Biochemist: The target is a HicB family protein from an unclassified Bosea.

Target sequence: MQFVAVIEKEPRSLYGGWFPDVPGAISVGTTLDECVASARSSLLAWAVDALAQGERLPSARALQEIQADRDVKAARKRGAVFVAVPLKLWG

Starting minibinder: DDDDDDDDDDELEEIAEELFEAVKKGDEEDFERKLRKIHERFARLLSAAGASPPTISAAFTRLIRLVRQGASLATVAQDAKDIYREAAAQ

In silico complex, binder last:
């Protein structure tokens, strides 16, 4: 299962990552690669806690599906990078 | 002579308050960007204590989920302090 992360960088800030399908899973990093690694950890923490609370995981939409979202369109206009992030719940 | 503990606790309480308020307001246009700013502040403090970036991001996400699940500000603030103390004790 993979979720698309939106990675952005503002001037004088860290790289920031968020997931259109997983509100509240947030990451930061000094490089793009670090931000993606942190996004993986945020997604895993989100999912582990959601399952522990008896919640269902959100649906993982493909990139072409999330591009219809208004916030994703705005991020694309700002030059955001889109990365597919795998969710691995068990080793 | 316990001044260091008090300063860090105060900053962690401020971070927890900002996180709590941001999450409770929710669906604001700048929600994700606001959370990222708070995260940067949390990450600076935890990194200085020796925590790794993946650990920091996982911890921050769990704090967000606590607020969404109805945890009190006091609970969220205490968890943030506990995370910091664990990192500093390593």
């Amino acid at each position: 299962m993979q979720f698309v992360a939106v990675i952005e960088k503002e001037p004088r800030s860290l790289y920031g990552g968020w997931f259109p399908d997983v509100p509240g899973a947030i990451s930061v990093g000094t490089t793009l690669d670090e931000c993606v690694a942190s996004a993986r950890s945020s997604l895993l923490a989100w999912a582990v806690d959601a399952l522990a609370q008896g919640e269902r995981l959100p649906s993982a939409r493909a990139l072409q599906e999330i591009q219809a979202d208004r916030d994703v369109k705005a991020a694309r206009k700002r030059g955001a990078v889109f990365v597919a992030v795998p969710l691995k719940l068990w080793g | 002579d316990d001044d260091d503990d008090d300063d860090d606790d105060d900053e962690l309480e401020e971070i927890a308050e900002e996180l709590f308020e941001a999450v409770k307001k929710g669906d604001e246009e700048d929600f994700e960007r606001k959370l990222r700013k708070i995260h940067e502040r949390f990450a600076r403090l935890l990194s200085a204590a020796g925590a790794s970036p993946p650990t920091i991001s996982a911890a921050f996400t769990r704090l967000i989920r606590l607020v969404r699940q109805g945890a009190s500000l006091a609970t969220v603030a205490q968890d943030a302090k506990d995370i910091y103390r664990e990192a500093a004790a390593q």

All structures and binding effects discussed here are computed predictions, not measurements.

How do methionine in place of Arg36 and leucine in place of Glu40, both in helix 2, affect this binder?

Structural biologist: Arg36 forms a salt bridge with target Glu8 and rests against Gly16 and Ile26, while Glu40 touches target Leu14 and hydrogen-bonds to its backbone. The variant is predicted to fall far below the starting design, our running best. No reliable binding arrangement emerges, perhaps because neither hydrophobic replacement can supply those polar contacts.

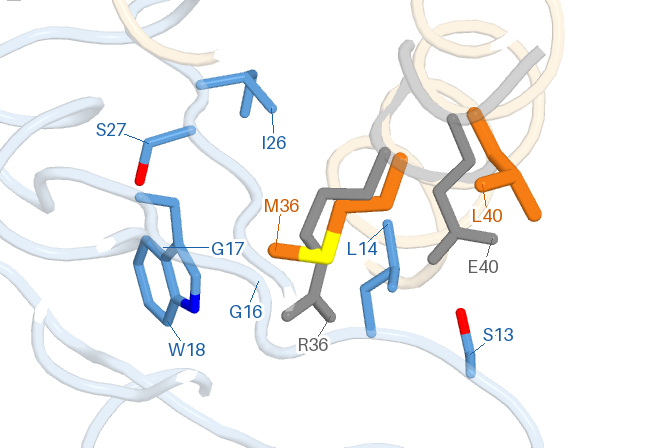
Methionine at binder position 36 and leucine at 40 near target Leu14, Gly16 and Ile26, with old side chains gray, new ones orange and target residues blue. Throughout, dashed lines are the polar contacts of just the one model drawn; the text follows the consensus of the predictions, so the two can differ.

Biochemist: Do tyrosine in place of Pro54 and leucine in place of Arg65, in helix 3, make a stronger binder or a weaker one?

Structural biologist: Pro54 grazes target Ser38 and Ser41. Arg65 lies against target Trp46, Asp49 and Ala50, forming salt bridges with Asp49 and Glu55. The prediction is a much weaker binder, with no dependable placement. Leucine cannot pair with those acids, though tyrosine's bulk could also matter.

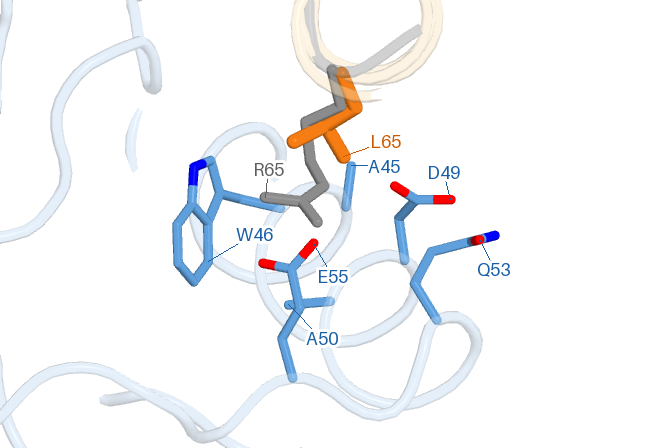
Leucine at binder position 65, overlaid on the earlier pose, near target Trp46, Asp49 and Glu55.

Biochemist: Should I expect glutamate in place of Arg65 and methionine in place of Arg68 to change binding?

Structural biologist: Arg65 pairs with those two target acids, and Arg68, a turn further along, hydrogen-bonds to the backbone of target Pro23. Expect a large change for the worse. The complex is uncertain, but glutamate would plausibly be repelled where arginine is attracted.

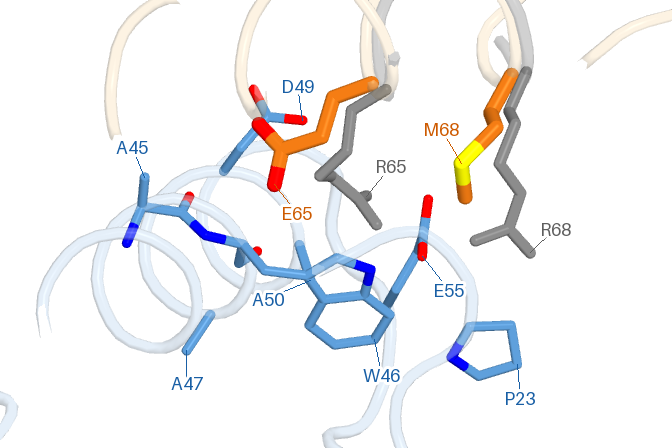
Glutamate at binder position 65 and methionine at 68, overlaid on the earlier pose, near target Pro23, Asp49 and Glu55.

Biochemist: Is lysine in place of Glu40, with serine in place of Ala43, an upgrade or a downgrade?

Structural biologist: Glu40 bonds to the backbone of target Leu14, and Ala43, also in helix 2, just brushes target Val28. This is a steep predicted downgrade, without a trustworthy interface. Lysine cannot accept a hydrogen bond as glutamate can, which may contribute.

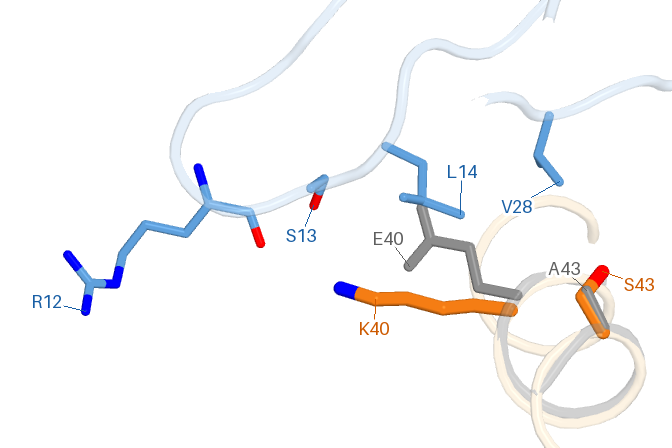
Lysine at binder position 40 and serine at 43, overlaid on the earlier pose, near target Leu14 and Val28.

Biochemist: Does the binder gain or lose affinity with arginine in place of Pro53 and glutamate in place of Arg65?

Structural biologist: Pro53, in helix 3, touches target Glu34, while Arg65 bridges to target Asp49 and Glu55. Predicted affinity drops sharply. The binder has no clear placement, and the charge reversal at 65 is again a suspect.

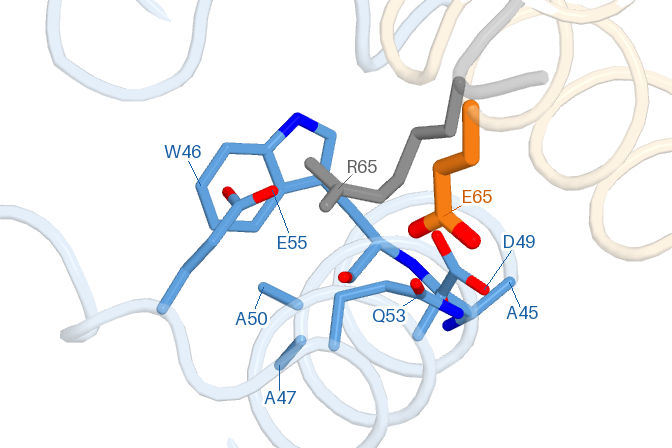
Glutamate at binder position 65, overlaid on the earlier pose, near target Asp49 and Glu55.

Biochemist: How does leucine in place of Arg68, with lysine in place of Gln69, compare with the running best?

Structural biologist: Arg68 bonds to target Pro23, while neighboring Gln69 hydrogen-bonds to target Asp49 and touches Gln53. The variant is predicted to underperform badly, and its contacts are unresolved. Lysine could in principle pair with Asp49, so I suspect the loss of arginine's bond more.

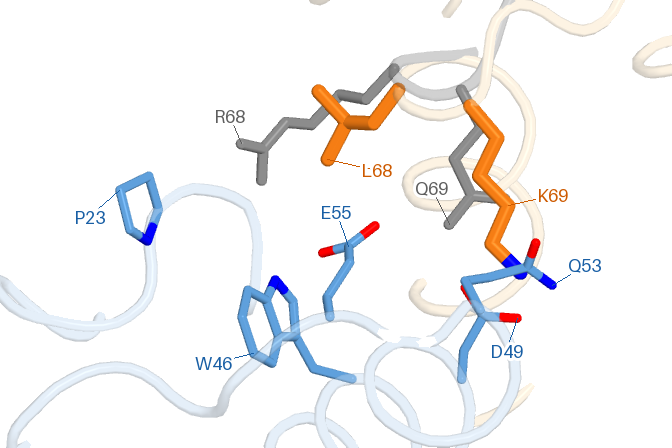
Leucine at binder position 68 and lysine at 69, overlaid on the earlier pose, near target Pro23, Asp49 and Gln53.

Biochemist: Is the binder stronger or weaker with serine in place of Arg33 and isoleucine in place of Glu40?

Structural biologist: Arg33 forms a salt bridge with target Glu10, and Glu40 bonds to target Leu14. It is modelled as far weaker, with no convincing fit. Removing both polar links may leave helix 2 poorly anchored.

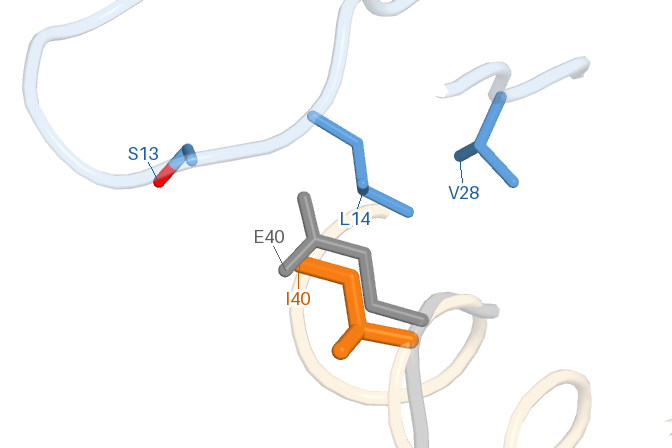
Isoleucine at binder position 40, overlaid on the earlier pose, near target Ser13 and Leu14.

Biochemist: Does aspartate in place of both Glu32 and Glu40 leave binding intact or change it?

Structural biologist: Glu32, in helix 2, lies against target Trp18 and Ile26, while Glu40 reaches target Leu14. Predicted binding changes greatly for the worse, and no arrangement is reliable. Aspartate keeps the charge but is one carbon shorter, which suggests that reach matters.

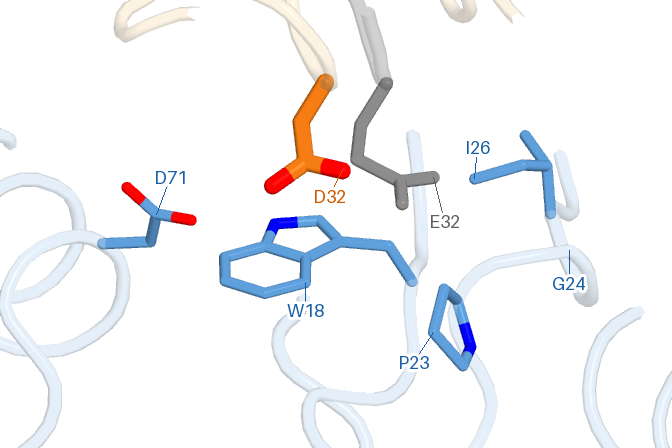
Aspartate at binder position 32 near target Trp18, Ile26 and Asp71.

Biochemist: Is glycine in place of both Arg33 and Ser57, plus glutamate in place of Arg65, an upgrade or a downgrade?

Structural biologist: Arg33 pairs with target Glu10, Ser57 in helix 3 touches target Ser38, and Arg65 pairs with target Asp49 and Glu55. It is a large computed downgrade, with no settled interface. Beyond the charge reversal, flexible glycines may destabilize both helices.

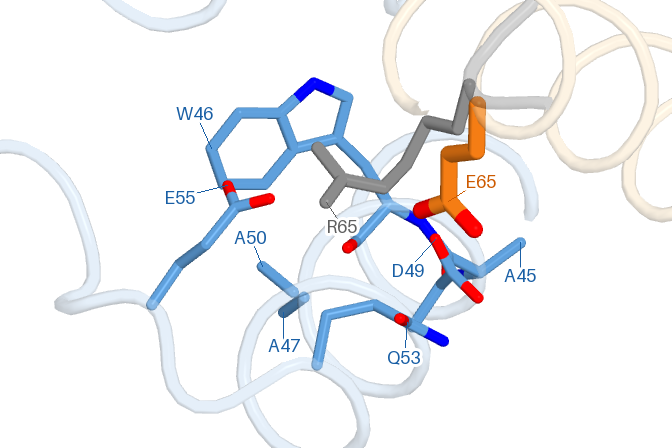
Glutamate at binder position 65, overlaid on the earlier pose, near target Trp46, Asp49 and Glu55.

Biochemist: Does affinity rise or fall with proline in place of Arg36, asparagine in place of Pro53 and lysine in place of Arg68?

Structural biologist: On the target, Arg36 contacts Glu8, Gly16 and Ile26, Pro53 meets Glu34, and Arg68 bonds to Pro23. Predicted affinity falls a long way. The new contacts cannot be trusted, but proline may distort helix 2, since it lacks a backbone amide hydrogen.

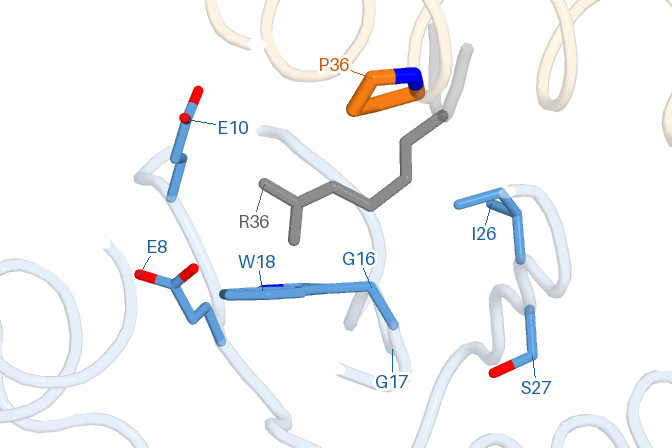
Proline at binder position 36, overlaid on the earlier pose, near target Glu8, Gly16 and Ile26.

Biochemist: How does the binder fare with alanine in place of both Leu35 and Pro53?

Structural biologist: Leu35, in helix 2, rests on target Ile26, and Pro53 on target Glu34. The variant is predicted to outperform the running best and takes its place. Ala35 has no steady contact, while Ala53 keeps Glu34 and adds a backbone hydrogen bond to target Ser38. Binder Thr61 now touches target Ala25 and bonds to the backbone of Ile26, which binder Ile64 also reaches. Removing proline frees a backbone amide and may seat helix 3 better, though neither edit is tested alone.

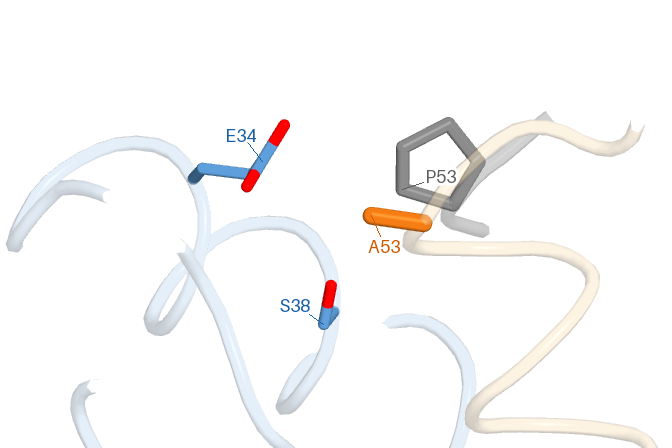
Alanine at binder position 53 near target Glu34 and Ser38.

Biochemist: With both alanines carried forward, do alanine in place of Pro54 and aspartate in place of Ala58 strengthen or weaken binding?

Structural biologist: These helix 3 residues now touch target Ala37 and Ser41, respectively. Binding is predicted to be much weaker, with no dependable complex. Burying a charge between closely packed helices may be costly, as may losing the proline ring.

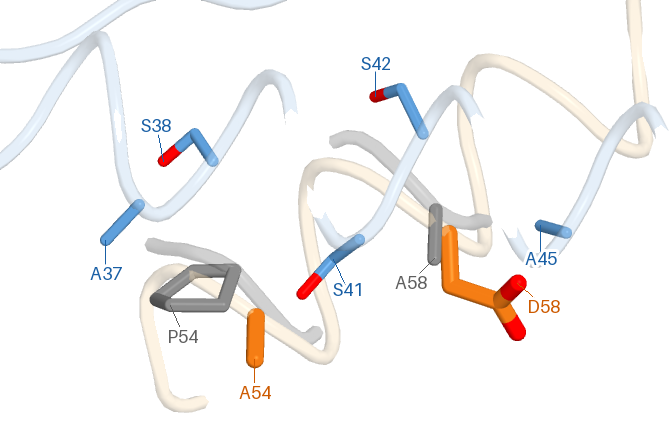
Alanine at binder position 54 and aspartate at 58, overlaid on the earlier pose, near target Ala37 and Ser41.

Biochemist: Should I expect a change from glutamine in place of Arg36, phenylalanine in place of Glu40 and lysine in place of Arg65?

Structural biologist: Arg36 now bridges to target Glu8 and Glu10, Glu40 bonds to target Leu14, and Arg65 retains target Trp46 and the nearby acids. Expect far worse binding. The placement is uncertain, but phenylalanine cannot make glutamate's hydrogen bond, and lysine may not substitute for arginine's broad, flat tip.

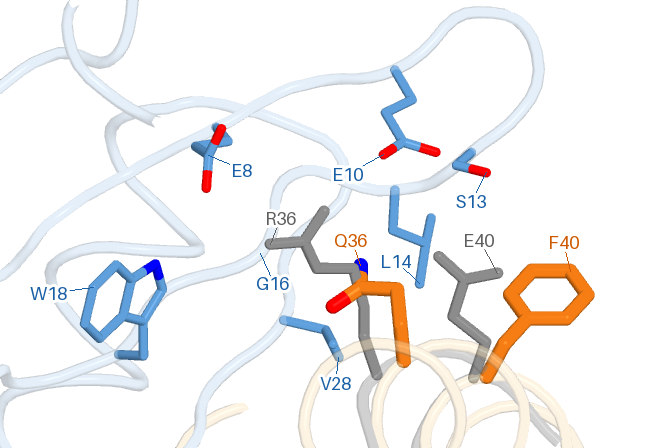
Glutamine at binder position 36 and phenylalanine at 40, overlaid on the earlier pose, near target Glu8, Glu10 and Leu14.

Biochemist: Is histidine in place of Ile64, with valine in place of Arg68, a step up or down?

Structural biologist: From helix 3, Ile64 covers target Gly24 and Ile26, and Arg68 touches and bonds to target Pro23. The prediction is a long step down, with no credible fit. Histidine may be too polar for that patch, and valine too short to reach Pro23.

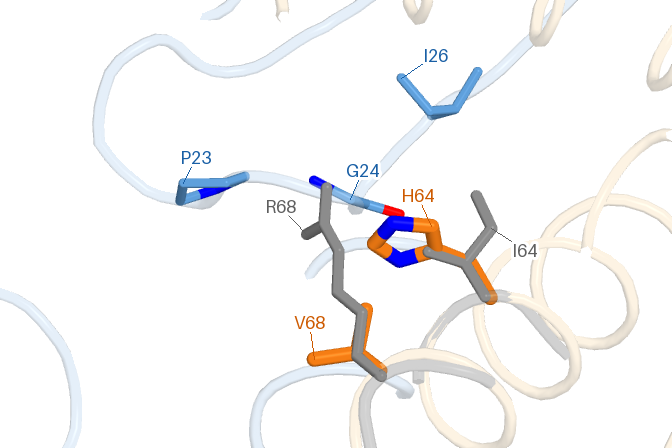
Histidine at binder position 64 and valine at 68, overlaid on the earlier pose, near target Pro23, Gly24 and Ile26.

Biochemist: Is affinity gained or lost with aspartate in place of Glu32 and proline in place of Ala58?

Structural biologist: Glu32 touches target Trp18, and Ala58 target Ser41. The variant loses predicted affinity, plainly but less drastically. Asp32 keeps Trp18 but sits near target Asp71. Pro58 touches target Ser41 and Ser42, while binder Ser57 and Thr61 lose their packing against target Ser38 and Ser42, respectively. Repulsion between the aspartates and a disturbed helix 3 could both contribute.

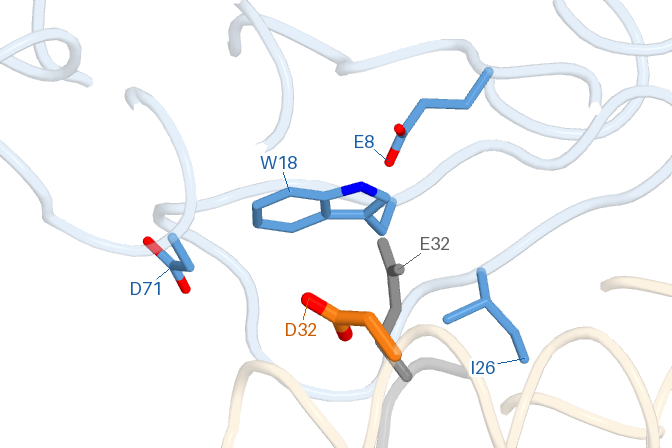
Aspartate at binder position 32 near target Trp18 and Asp71.

Biochemist: How do leucine in place of Arg62 and arginine in place of Gln69, both in helix 3, affect the binder?

Structural biologist: Arg62 has no consistent partner, while Gln69 bonds to target Asp49 and touches Gln53. The variant is expected to outperform the running best, so both edits carry forward. Leu62 lies against target Ala45 and Asp49, and Arg69 forms a salt bridge with Asp49 while keeping Gln53. The added packing and charge pairing apparently outweigh two losses: binder Glu29's salt bridge with target Arg70, and binder Thr61's packing against target Ser42.

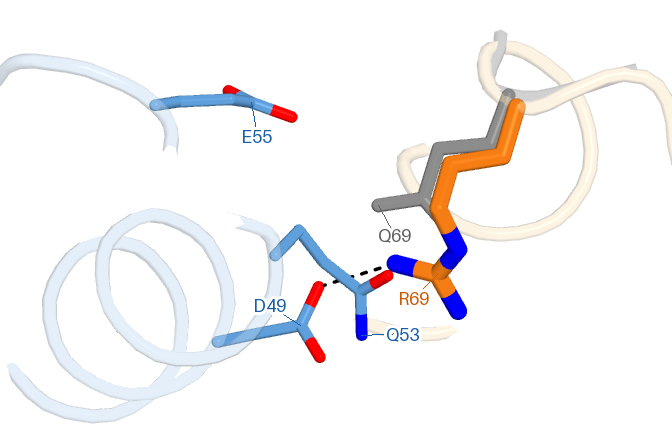
Arginine at binder position 69 near target Asp49, Gln53 and Glu55.

Biochemist: Is the binder stronger or weaker with phenylalanine in place of Pro54 and glutamate in place of Arg65?

Structural biologist: Pro54 sits against target Ala37 and Ser38, and Arg65 still pairs with target Asp49 and Glu55. It is predicted to be far weaker, with no clear binding arrangement. Repulsion at 65 is plausible again, and the aromatic ring may crowd the target helix.

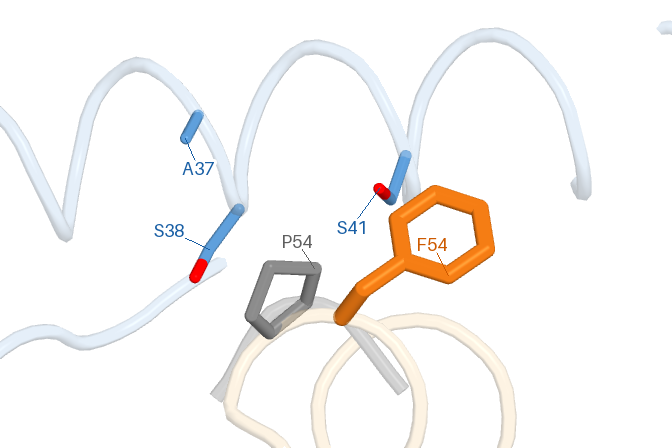
Phenylalanine at binder position 54, overlaid on the earlier pose, near target Ala37, Ser38 and Ser41.

Biochemist: Do arginine in place of Glu28 and valine in place of Glu32 leave binding intact or change it?

Structural biologist: In helix 2, Glu28 has no steady contact, and Glu32 touches target Trp18. Predicted binding changes for the better, making this the running best. Val32 keeps Trp18. Arg28 lies against target Trp18 and Pro20, bonds to Pro20's backbone and forms salt bridges with target Asp69 and Asp71, although target Arg61 is close. Binder Glu29 gains target Asp71 and Arg78 as contacts, and binder Phe31 reaches target Gly24. Trading two acids for a cation and a hydrophobe probably suits this tryptophan and its acidic neighbors.

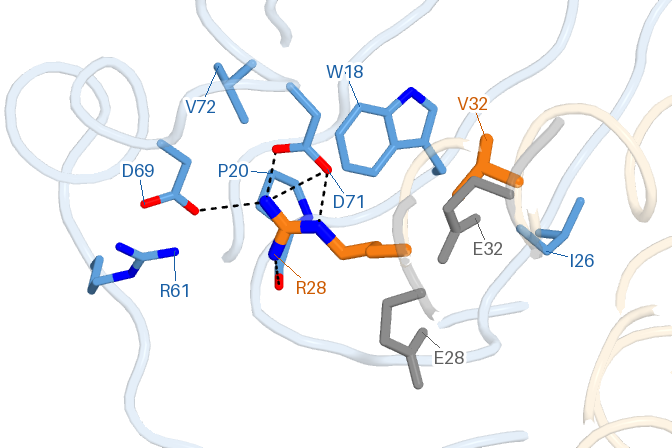
Arginine at binder position 28 and valine at 32 near target Trp18, Pro20, Asp69 and Asp71.

Biochemist: Are isoleucine in place of Arg36, glutamate in place of Thr55 and arginine in place of Asp79 together an upgrade or a downgrade?

Structural biologist: Arg36 bridges to target Glu8 and touches Gly16. Thr55 in helix 3 and Asp79 in helix 4 have no steady target contacts. This is a predicted upgrade and becomes the running best. Ile36 keeps Gly16, binder Ala35 now touches target Ile26, and the other new residues still lack steady partners. The contacts do not fully explain the gain, but the Glu8 salt bridge appears dispensable here, so earlier losses involving Arg36 may owe more to the replacement or its companion edits.

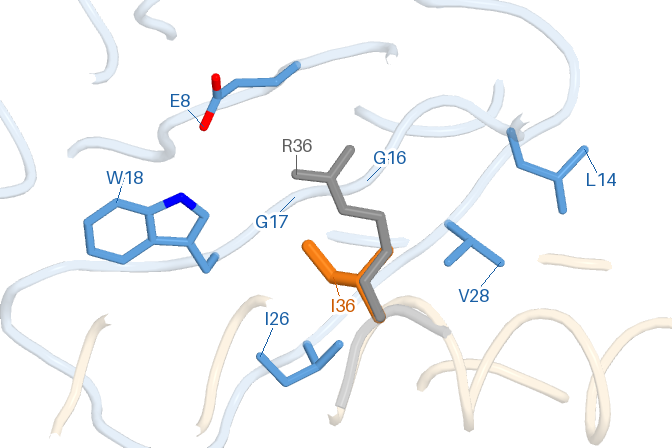
Isoleucine at binder position 36 near target Glu8, Gly16 and Ile26.

Biochemist: Which design is best overall?

Structural biologist: That variant, which is predicted to bind far better than the start, with a confidently modelled interface. It carries Arg28, Val32, Ala35, Ile36, Ala53, Glu55, Leu62, Arg69 and Arg79.

Final sequence: DDDDDDDDDDELEEIAEELFEAVKKGDREDFVRKAIKIHERFARLLSAAGASAPEISAAFTLLIRLVRRGASLATVAQRAKDIYREAAAQ

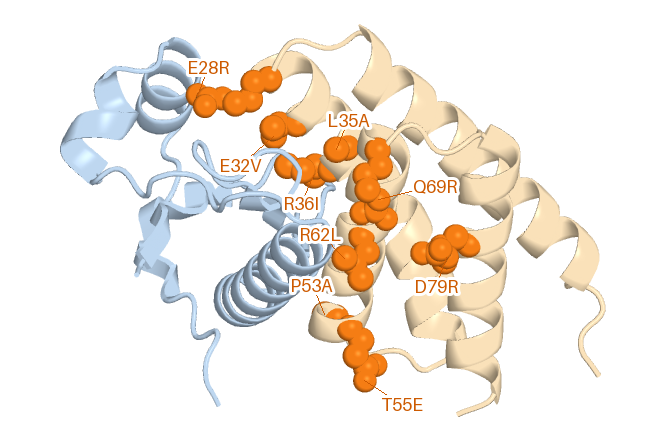
The final complex, with the target pale blue, the binder pale orange and side chains that differ from the start as orange spheres.

Biochemist: What does this target want from a binder?

Structural biologist: The predictions favor arginines facing two acidic patches: binder position 28 for target Asp69 and Asp71, and positions 65 and 69 for the patch around target Asp49. Between them, they favor nonpolar packing, with binder Phe31, Ala35, Phe60 and Ile64 around target Ile26, Val32 on target Trp18, Ile36 on target Gly16 and Leu62 on target Ala45. Binder His39 lies along the target strand, while Glu40, Ser57 and Thr61 hydrogen-bond to the target backbone. Compact residues suit binder positions 53, 54 and 58.

They disfavor replacing binder Glu40, Arg65 or Arg68, and putting aromatics at 54, aspartate at 32 or 58, histidine at 64 or proline at 36 or 58. Because every variant combines edits, each preference for a single position remains an inference.